The site on small ribosomal subunit protein uS8 from Francisella tularensis subsp. tularensis posed a problem of mixed chemistry. Its strands and loops set aromatic and aliphatic side chains beside charges of both signs, so a binder had to cover nonpolar surface without stranding polar groups away from water.

Target sequence: MSMQDPIADMFTRIRNGLSAEKEFVSVPFSKIKMEIANFLVNEGYIKSCSKGTTSMGHPSIEVELKYHAGAPVIEMIKRVSRPSLRIYKSHADLPKVYGGYGVAIVSTSKGLVSDRKARDLGVGGEIIGYVA

The starting binder, with 66 residues and two helices, was the first incumbent: GLSEEELSRLLVKYIQIRRRLRRKIREARADPGVSIEEIRELTRQYDETSAMVERLWDEWVELQAQ

Predicted structure:
Amino acid sequence: MSMQDPIADMFTRIRNGLSAEKEFVSVPFSKIKMEIANFLVNEGYIKSCSKGTTSMGHPSIEVELKYHAGAPVIEMIKRVSRPSLRIYKSHADLPKVYGGYGVAIVSTSKGLVSDRKARDLGVGGEIIGYVA
Amino acid sequence: GLSEEELSRLLVKYIQIRRRLRRKIREARADPGVSIEEIRELTRQYDETSAMVERLWDEWVELQAQ
């Protein structure tokens, strides 16, 4: 994916790392990507994340990928809202991902929250992506 | 097109099939009694199932965007 969508780039790096059975992937740092990585840790999809530095000296996010019984914990991670077409949903319109076993990453006035948390808070927002 | 409920059911089904195939391939590679042809057939089935899972996810995402 081009640098026109840095979040899509992050998701692609994660998918590629999981397909290659890597322990870590490196993602160029930004505040929103760090928030997404922390969200993924808190929801149990990745083991950890931390700030690092690329070989060129630029800040990065080091993502520790998570596997269970020889399989990636993340079955699917997909970008939804794009810079050219933002997708917003009210709390009432938030879907249940994978019958409720997955999550939507929702950017709200209260920060990044799951679809379940957004419904509990009565807030909608921008659908960053889906994870299952 | 398929309904959200049908897409969700198919996703659960094919993800479970993919997990079984992944396990079968791992076990087959560890077993010297399993031929290379048997492993290649399991891998073919895994790849077909994975393509179906990805297609179903894309359809599910498109449905949510409506």

Every structure and effect on binding here came from structure prediction, and is presumably a fair estimate but not a measurement.

## Design 1

Leucine 11 to phenylalanine was paired with arginine 22 to phenylalanine. Binder Leu11 had grazed target Tyr98, and binder Arg22 had rested against target Ala71 and Pro72. Adding these changes was predicted to weaken binding. No reliable pose emerged, so contacts could not explain the loss.

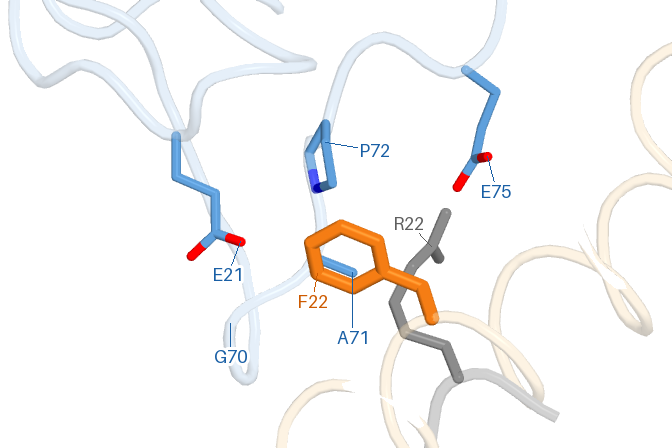
Arginine 22 to phenylalanine, with the old side chain gray, the new one orange, and target Glu21, Gly70, Ala71, Pro72 and Glu75 blue. These views use one predicted model apiece and draw its polar contacts as dashes; a bond that most other predictions lack is treated as absent in the text.

## Design 2

The changes were leucine 11 to isoleucine, tryptophan 57 to methionine, aspartate 58 to arginine and tryptophan 60 to glutamine. The tryptophans had covered target Met76, Lys78, Pro95, Val97, Tyr98, Tyr130 and Ala132, and the aspartate had formed a salt bridge with target Lys78. The design ranked far below the incumbent in predicted binding, with no dependable pose. Losing both broad rings and placing a positive charge near a lysine may each have hurt.

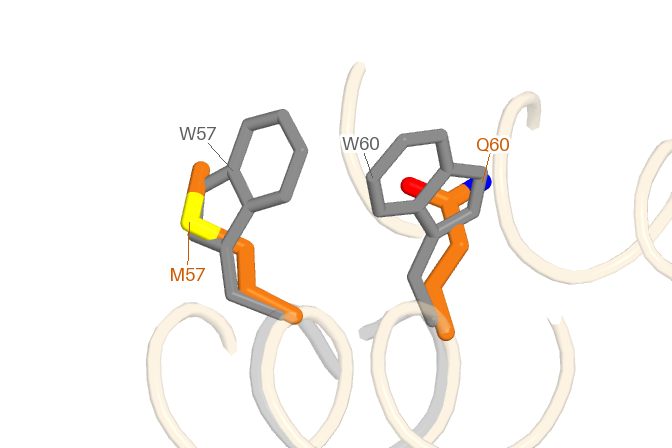
Tryptophan 57 to methionine and tryptophan 60 to glutamine, with the old binder superimposed on the new pose.

## Design 3

Valine 12 to isoleucine accompanied tryptophan 57 to phenylalanine. Both old residues had touched target Tyr98, with the tryptophan also reaching target Met76, Lys78 and Ala132. The variant was modelled as a poorer binder, and its placement was uncertain. Keeping side chains in the same chemical family was apparently not enough.

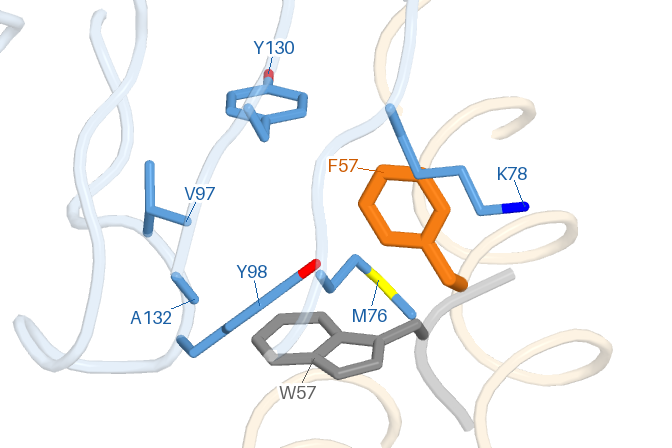
Tryptophan 57 to phenylalanine among target Met76, Lys78, Tyr98, Tyr130 and Ala132.

## Design 4

Leucine 11 to methionine came with arginine 26 to threonine. The leucine had only brushed target Tyr98, and the arginine target Ala69 and Gly70. The pair was expected to loosen binding. No trustworthy pose resulted, and such faint original contacts did not explain why.

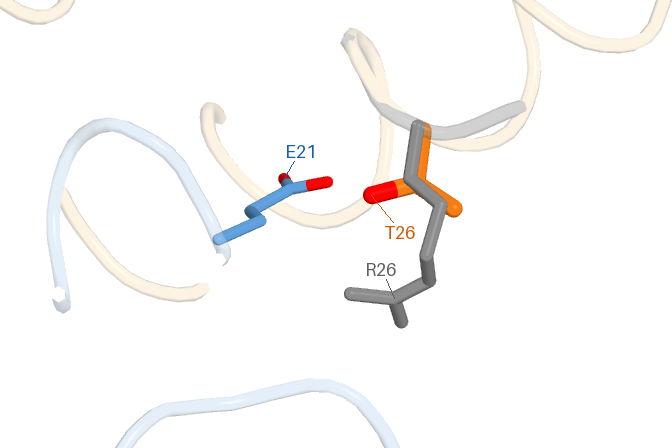
Arginine 26 to threonine near target Glu21, with the old binder overlaid on the new pose.

## Design 5

This design combined glutamate 4 to aspartate, tryptophan 57 to leucine, tryptophan 60 to leucine and valine 61 to tryptophan. The glutamate had no lasting partner, while the others had covered the patch around target Tyr98 and Tyr130. Predicted binding fell far below the incumbent's, and the pose was unresolved. A new ring farther along the helix seemingly could not replace those removed.

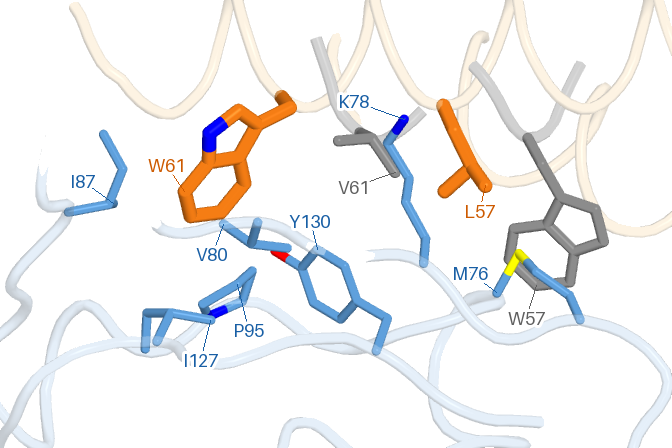
Valine 61 to tryptophan and tryptophan 57 to leucine, with target Met76, Lys78, Pro95 and Tyr130.

## Design 6

Valine 12 to leucine was joined by isoleucine 15 to valine. Both old residues had leaned on target Tyr98, and the isoleucine also on target Glu75. The variant was computed to bind about as well as the incumbent, which stayed. Those contacts survived, binder Leu12 reached target Tyr101, and binder Leu11 settled against target Tyr98. The added packing was perhaps too modest to matter.

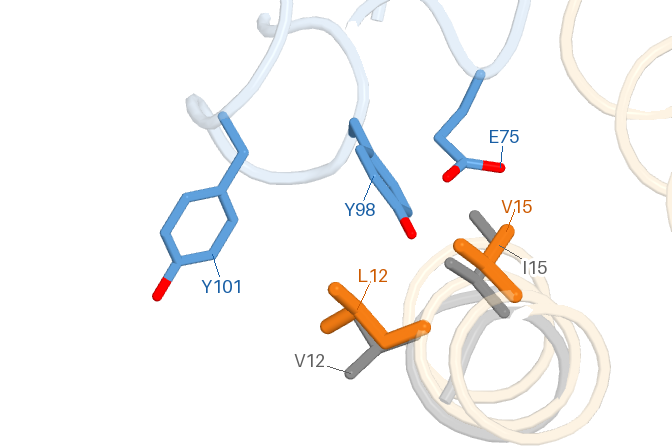
Isoleucine 15 to valine and valine 12 to leucine beside target Glu75, Tyr98 and Tyr101.

## Design 7

Arginine 19 to tyrosine was tried with glutamine 66 to tryptophan. The arginine had formed a salt bridge with target Glu75, and the terminal glutamine had skimmed target Lys89. By the prediction, these changes probably weakened binding. Binder Tyr19 met target Ala71 and binder Trp66 met target Ile87, packing that may not have repaid the lost charge pair.

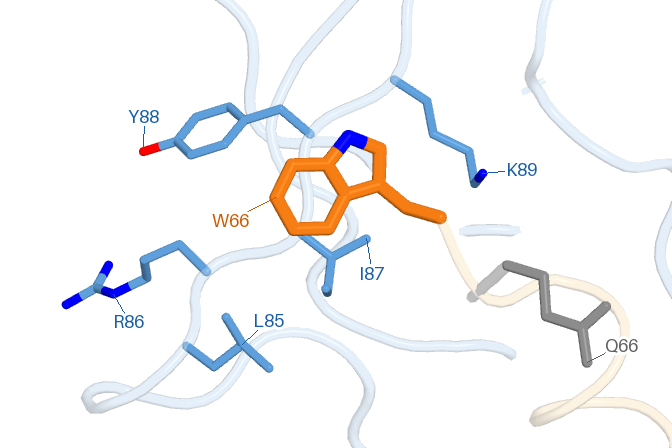
Glutamine 66 to tryptophan beside target Leu85 through Lys89.

## Design 8

Serine 8 to threonine and valine 12 to phenylalanine were made together, still on the starting binder. The serine had no persistent contact, and the valine had lain against target Tyr98. The design ranked far above the incumbent in predicted binding and replaced it.

Binder Phe12 spanned target Tyr98 and Tyr101, binder Thr8 lightly touched target Tyr98 and Gly99, and binder Leu11 closed on target Tyr98. Leucine at position 12 had reached the same tyrosines in design 6 without evident benefit, so a flat ring may have fitted them better, though the threonine could also have contributed.

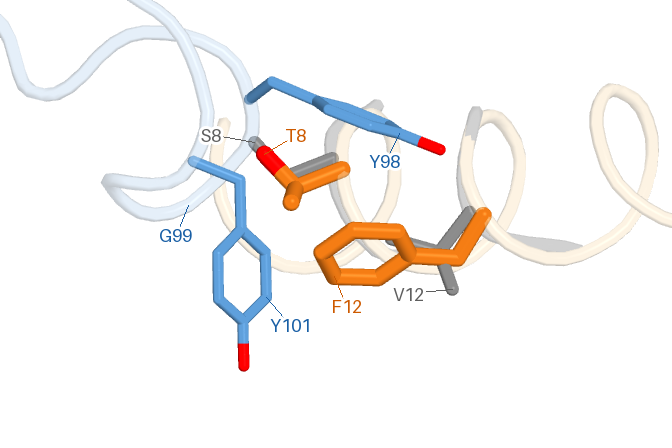
Valine 12 to phenylalanine and serine 8 to threonine, with target Tyr98, Gly99 and Tyr101.

## Design 9

The changes were leucine 11 to phenylalanine, arginine 22 to phenylalanine, glutamate 54 to methionine and tryptophan 57 to histidine. On the target, the leucine had touched Tyr98, the arginine Ala71 and Pro72, and the tryptophan the patch around Met76, while the glutamate had paired with Lys78. The variant was modelled as a slightly improved binder and became the incumbent.

The pose shifted. Binder Phe11 covered target Met76, Tyr98 and Ala132, and binder Phe22 lay against target Glu21, Tyr67 and Gly70 through Pro72. Binder Met54 rested on target Lys78, and binder His57 hydrogen-bonded to target Tyr98. That tyrosine gained packing from binder Thr8 but lost it from binder Phe12 and Ile15. The same two phenylalanines had fared worse in design 1, suggesting that their value depended on the surrounding changes.

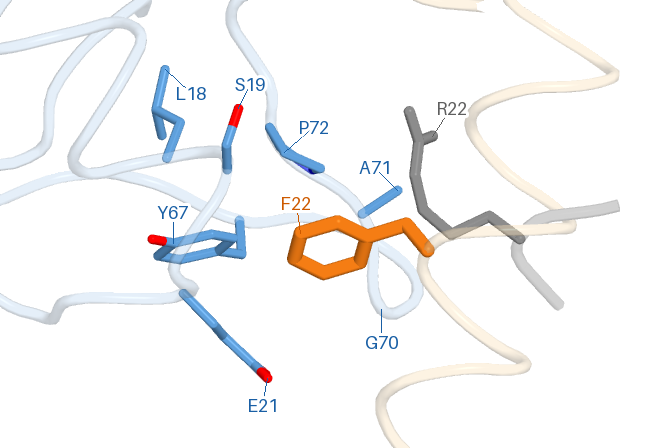
Arginine 22 to phenylalanine among target Glu21, Tyr67, Gly70, Ala71 and Pro72.

## Design 10

Threonine 8 to serine accompanied phenylalanine 22 to tyrosine. The threonine had pressed on target Tyr98, and the ring on target Glu21 and the loop around Ala71. These changes were predicted to make binding far weaker, and left no credible pose. Removing a packing methyl group or forcing a hydroxyl into a snug site could have been responsible.

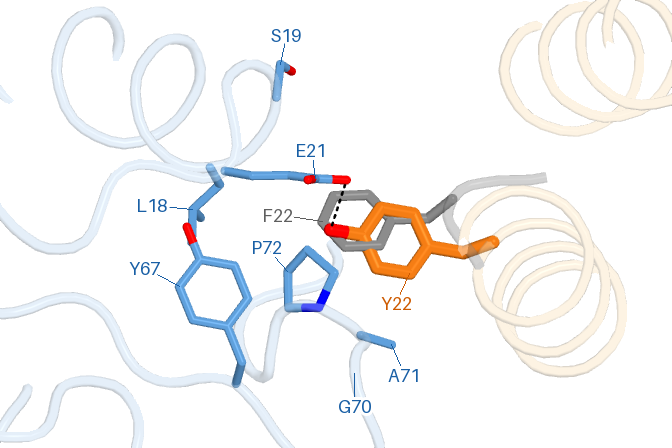
Phenylalanine 22 to tyrosine among target Glu21, Tyr67, Ala71 and Pro72.

## Design 11

Isoleucine 15 to valine came with phenylalanine 22 to arginine. The isoleucine had touched target Glu75 and Tyr101, and the ring target Glu21 and the neighbouring loop. The design fell below the incumbent in computed binding. Binder Val15 kept only target Glu75, while binder Arg22 paired with target Glu21 and hydrogen-bonded to the backbone of target Leu18 and Gly70. Those bonds may not have covered the cost of stripping water from a charge.

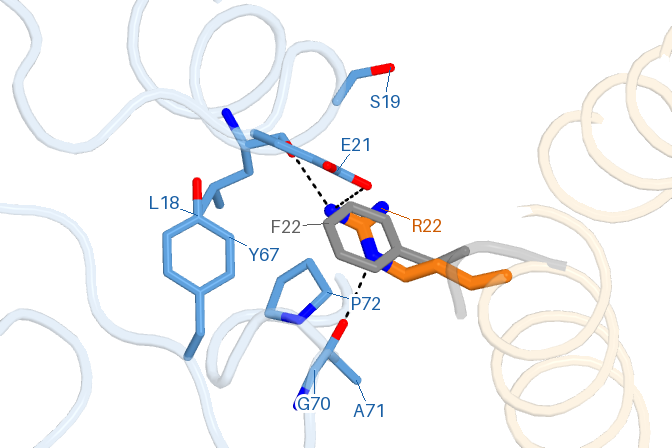
Phenylalanine 22 to arginine near target Leu18, Glu21, Gly70 and Pro72.

## Design 12

Threonine 43 to isoleucine was paired with tyrosine 46 to lysine. The threonine had no regular target partner, and the tyrosine had scarcely reached target Ser19. The variant behaved as a better binder in the prediction and was carried forward.

Binder Lys46 hydrogen-bonded to both the side chain and backbone of target Ser19, and binder Arg29 gained a salt bridge with target Glu21. A flexible donor plausibly suited this polar edge. Binder Ile43 stayed off the interface, but an indirect contribution could not be excluded.

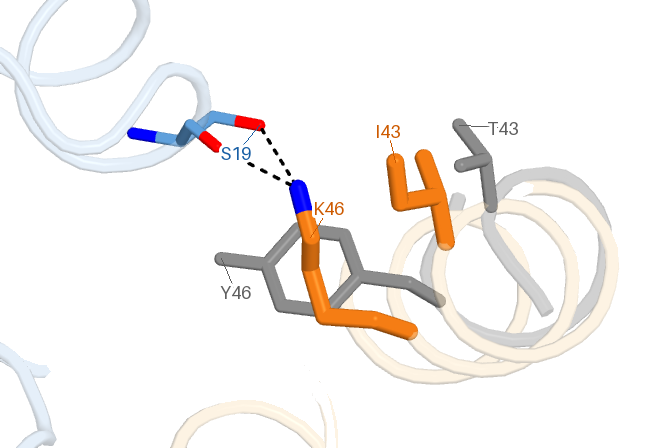
Tyrosine 46 to lysine and threonine 43 to isoleucine, with target Ser19.

## Design 13

This design took phenylalanine 11 to leucine, phenylalanine 12 to isoleucine, arginine 23 to tryptophan and arginine 29 to lysine. On the target, the rings had together covered Met76, Tyr98, Tyr101 and Ala132, and the arginines had held the Ala69 backbone and Glu21, respectively. Binding was expected to be much weaker.

Binder Leu11 retained only target Tyr98, and binder Trp23 touched target Ala69 without the hydrogen bond. Binder Ile12 and Lys29 kept their predecessors' partners. Reduced aromatic coverage and lost hydrogen bonds probably shared the blame.

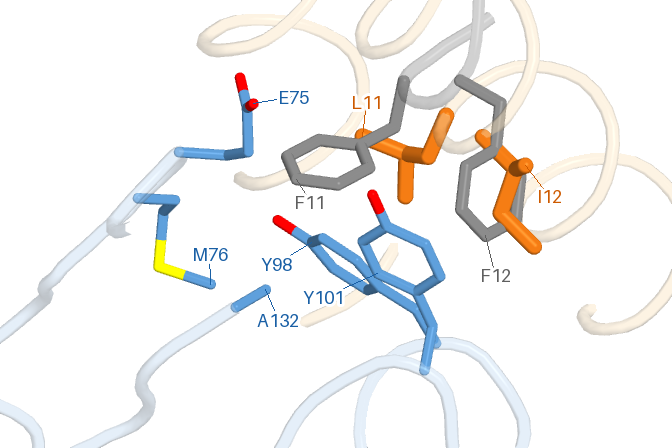
Phenylalanine 11 to leucine and phenylalanine 12 to isoleucine, with target Met76, Tyr98, Tyr101 and Ala132.

## Design 14

Lysine 46 to glutamine accompanied histidine 57 to phenylalanine. The old residues had hydrogen-bonded to target Ser19 and Tyr98, respectively. The design ranked far below the incumbent in predicted affinity. Binder Gln46 hardly reached the serine, and binder Phe57 kept the histidine's packing partners but could not form its hydrogen bond. These polar links likely mattered, although their shares were not separated.

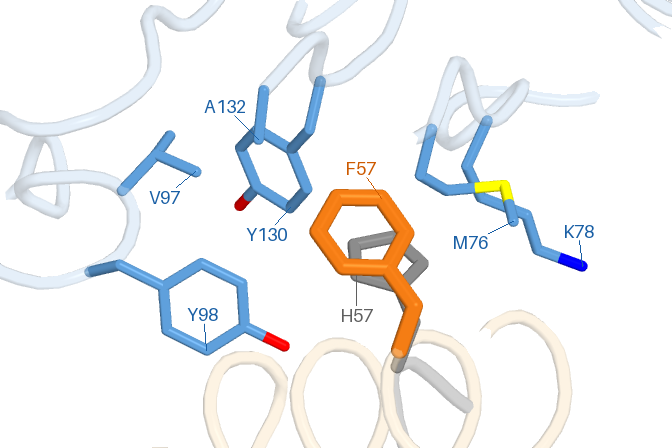
Histidine 57 to phenylalanine among target Met76, Lys78, Val97, Tyr98 and Tyr130.

## Design 15

Glutamate 4 to alanine came with isoleucine 15 to alanine. The glutamate had grazed target Lys96, and the isoleucine had met target Glu75 and Tyr101. The variant was modelled as roughly equivalent to the incumbent, which was retained. Binder Ala15 still touched target Glu75. Binder Arg18 lost its bonds to that glutamate, while binder Arg23 gained one to the backbone of target His68, so losses and gains may have balanced.

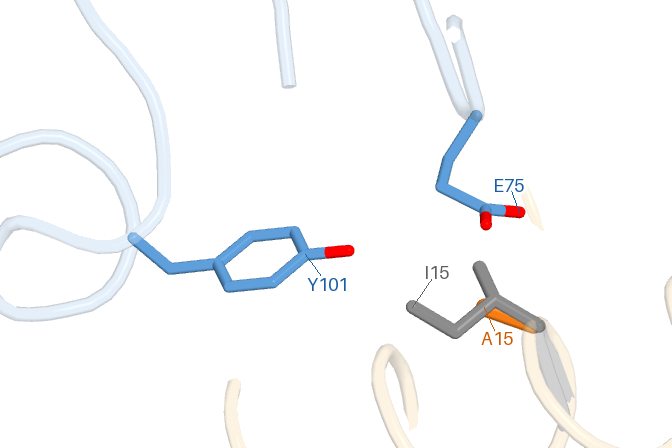
Isoleucine 15 to alanine beside target Glu75 and Tyr101.

## Design 16

Lysine 24 to glutamate was combined with lysine 46 to arginine. The first lysine had no stable target contact, and the second had bonded to target Ser19. The changes were predicted to weaken binding. Binder Arg46 left the serine for a salt bridge with target Glu21, perhaps a poor exchange, though the charge reversal at binder position 24 may also have counted.

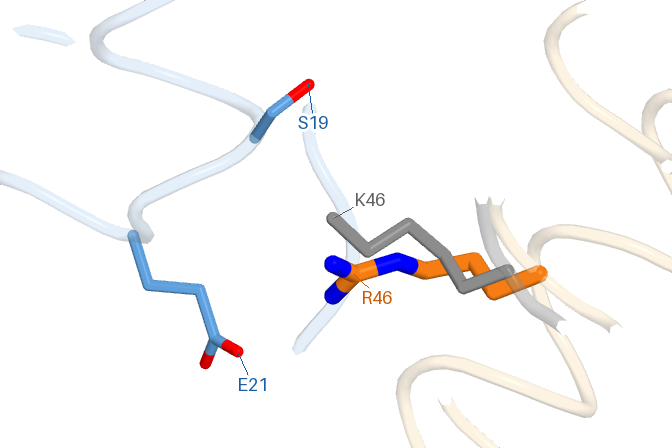
Lysine 46 to arginine with target Ser19 and Glu21.

## Design 17

The changes were glutamate 4 to alanine, isoleucine 15 to serine, glutamate 37 to alanine and valine 53 to isoleucine. Only binder Ile15 had made firm contacts, with target Glu75 and Tyr101. The design ranked slightly below the incumbent in computed binding. Binder Ser15 kept only the glutamate, and binder Arg18 and Arg19 lost hydrogen bonds to target Glu75 and Tyr101, respectively, which might explain the small decline.

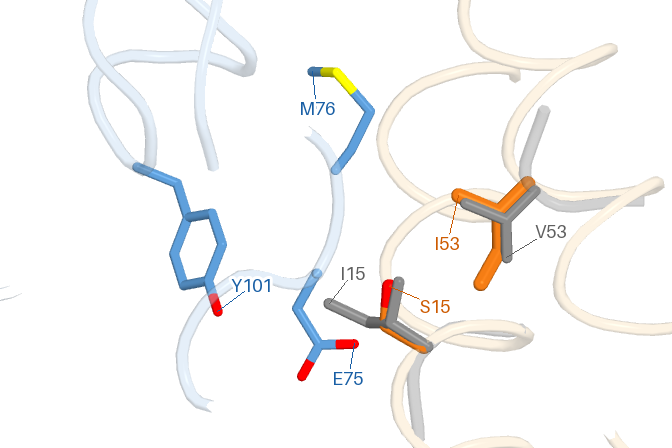
Isoleucine 15 to serine and valine 53 to isoleucine, with target Glu75, Met76 and Tyr101.

## What the predictions favored

Design 12 was the best overall, carrying its own changes and those of designs 8 and 9. It ranked far above the start in predicted binding, with a confidently modelled interface.

Final sequence: GLSEEELTRLFFKYIQIRRRLFRKIREARADPGVSIEEIRELIRQKDETSAMVMRLHDEWVELQAQ

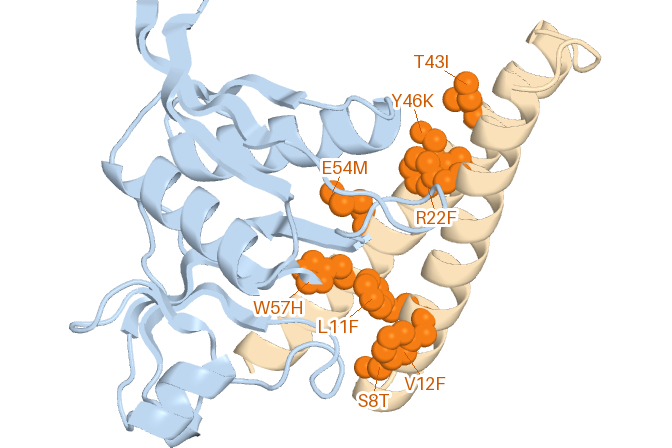
The whole final complex, with the target pale blue, the binder pale orange and side chains that differ from the start as orange spheres.

The predictions favored close packing around target Tyr98 and Tyr101, supplied by binder Thr8 and the rings of Phe11 and Phe12. Nearby, binder His57 combined packing with a hydrogen bond to target Tyr98, binder Met54 covered target Met76 and Lys78, and binder Trp60 and Val61 covered target Tyr130. In this setting, the target loop at Ala71 and Pro72 appeared to prefer plain phenylalanine at binder position 22.

Around those patches, the favored design matched polar partners: binder Arg18 and Arg19 with target Glu75, binder Asp58 with target Lys78, binder Arg29 with target Glu21, binder Arg23 with the target Ala69 backbone, and binder Lys46 with target Ser19. Binder position 15 seemed to tolerate smaller nonpolar residues.

Because changes always came in groups, each preference remained an inference. On the binder, the predictions argued against removing the rings at 57 and 60 together or at 11 and 12 together, and against phenylalanine at 57, tyrosine at 22, and glutamine or arginine at 46.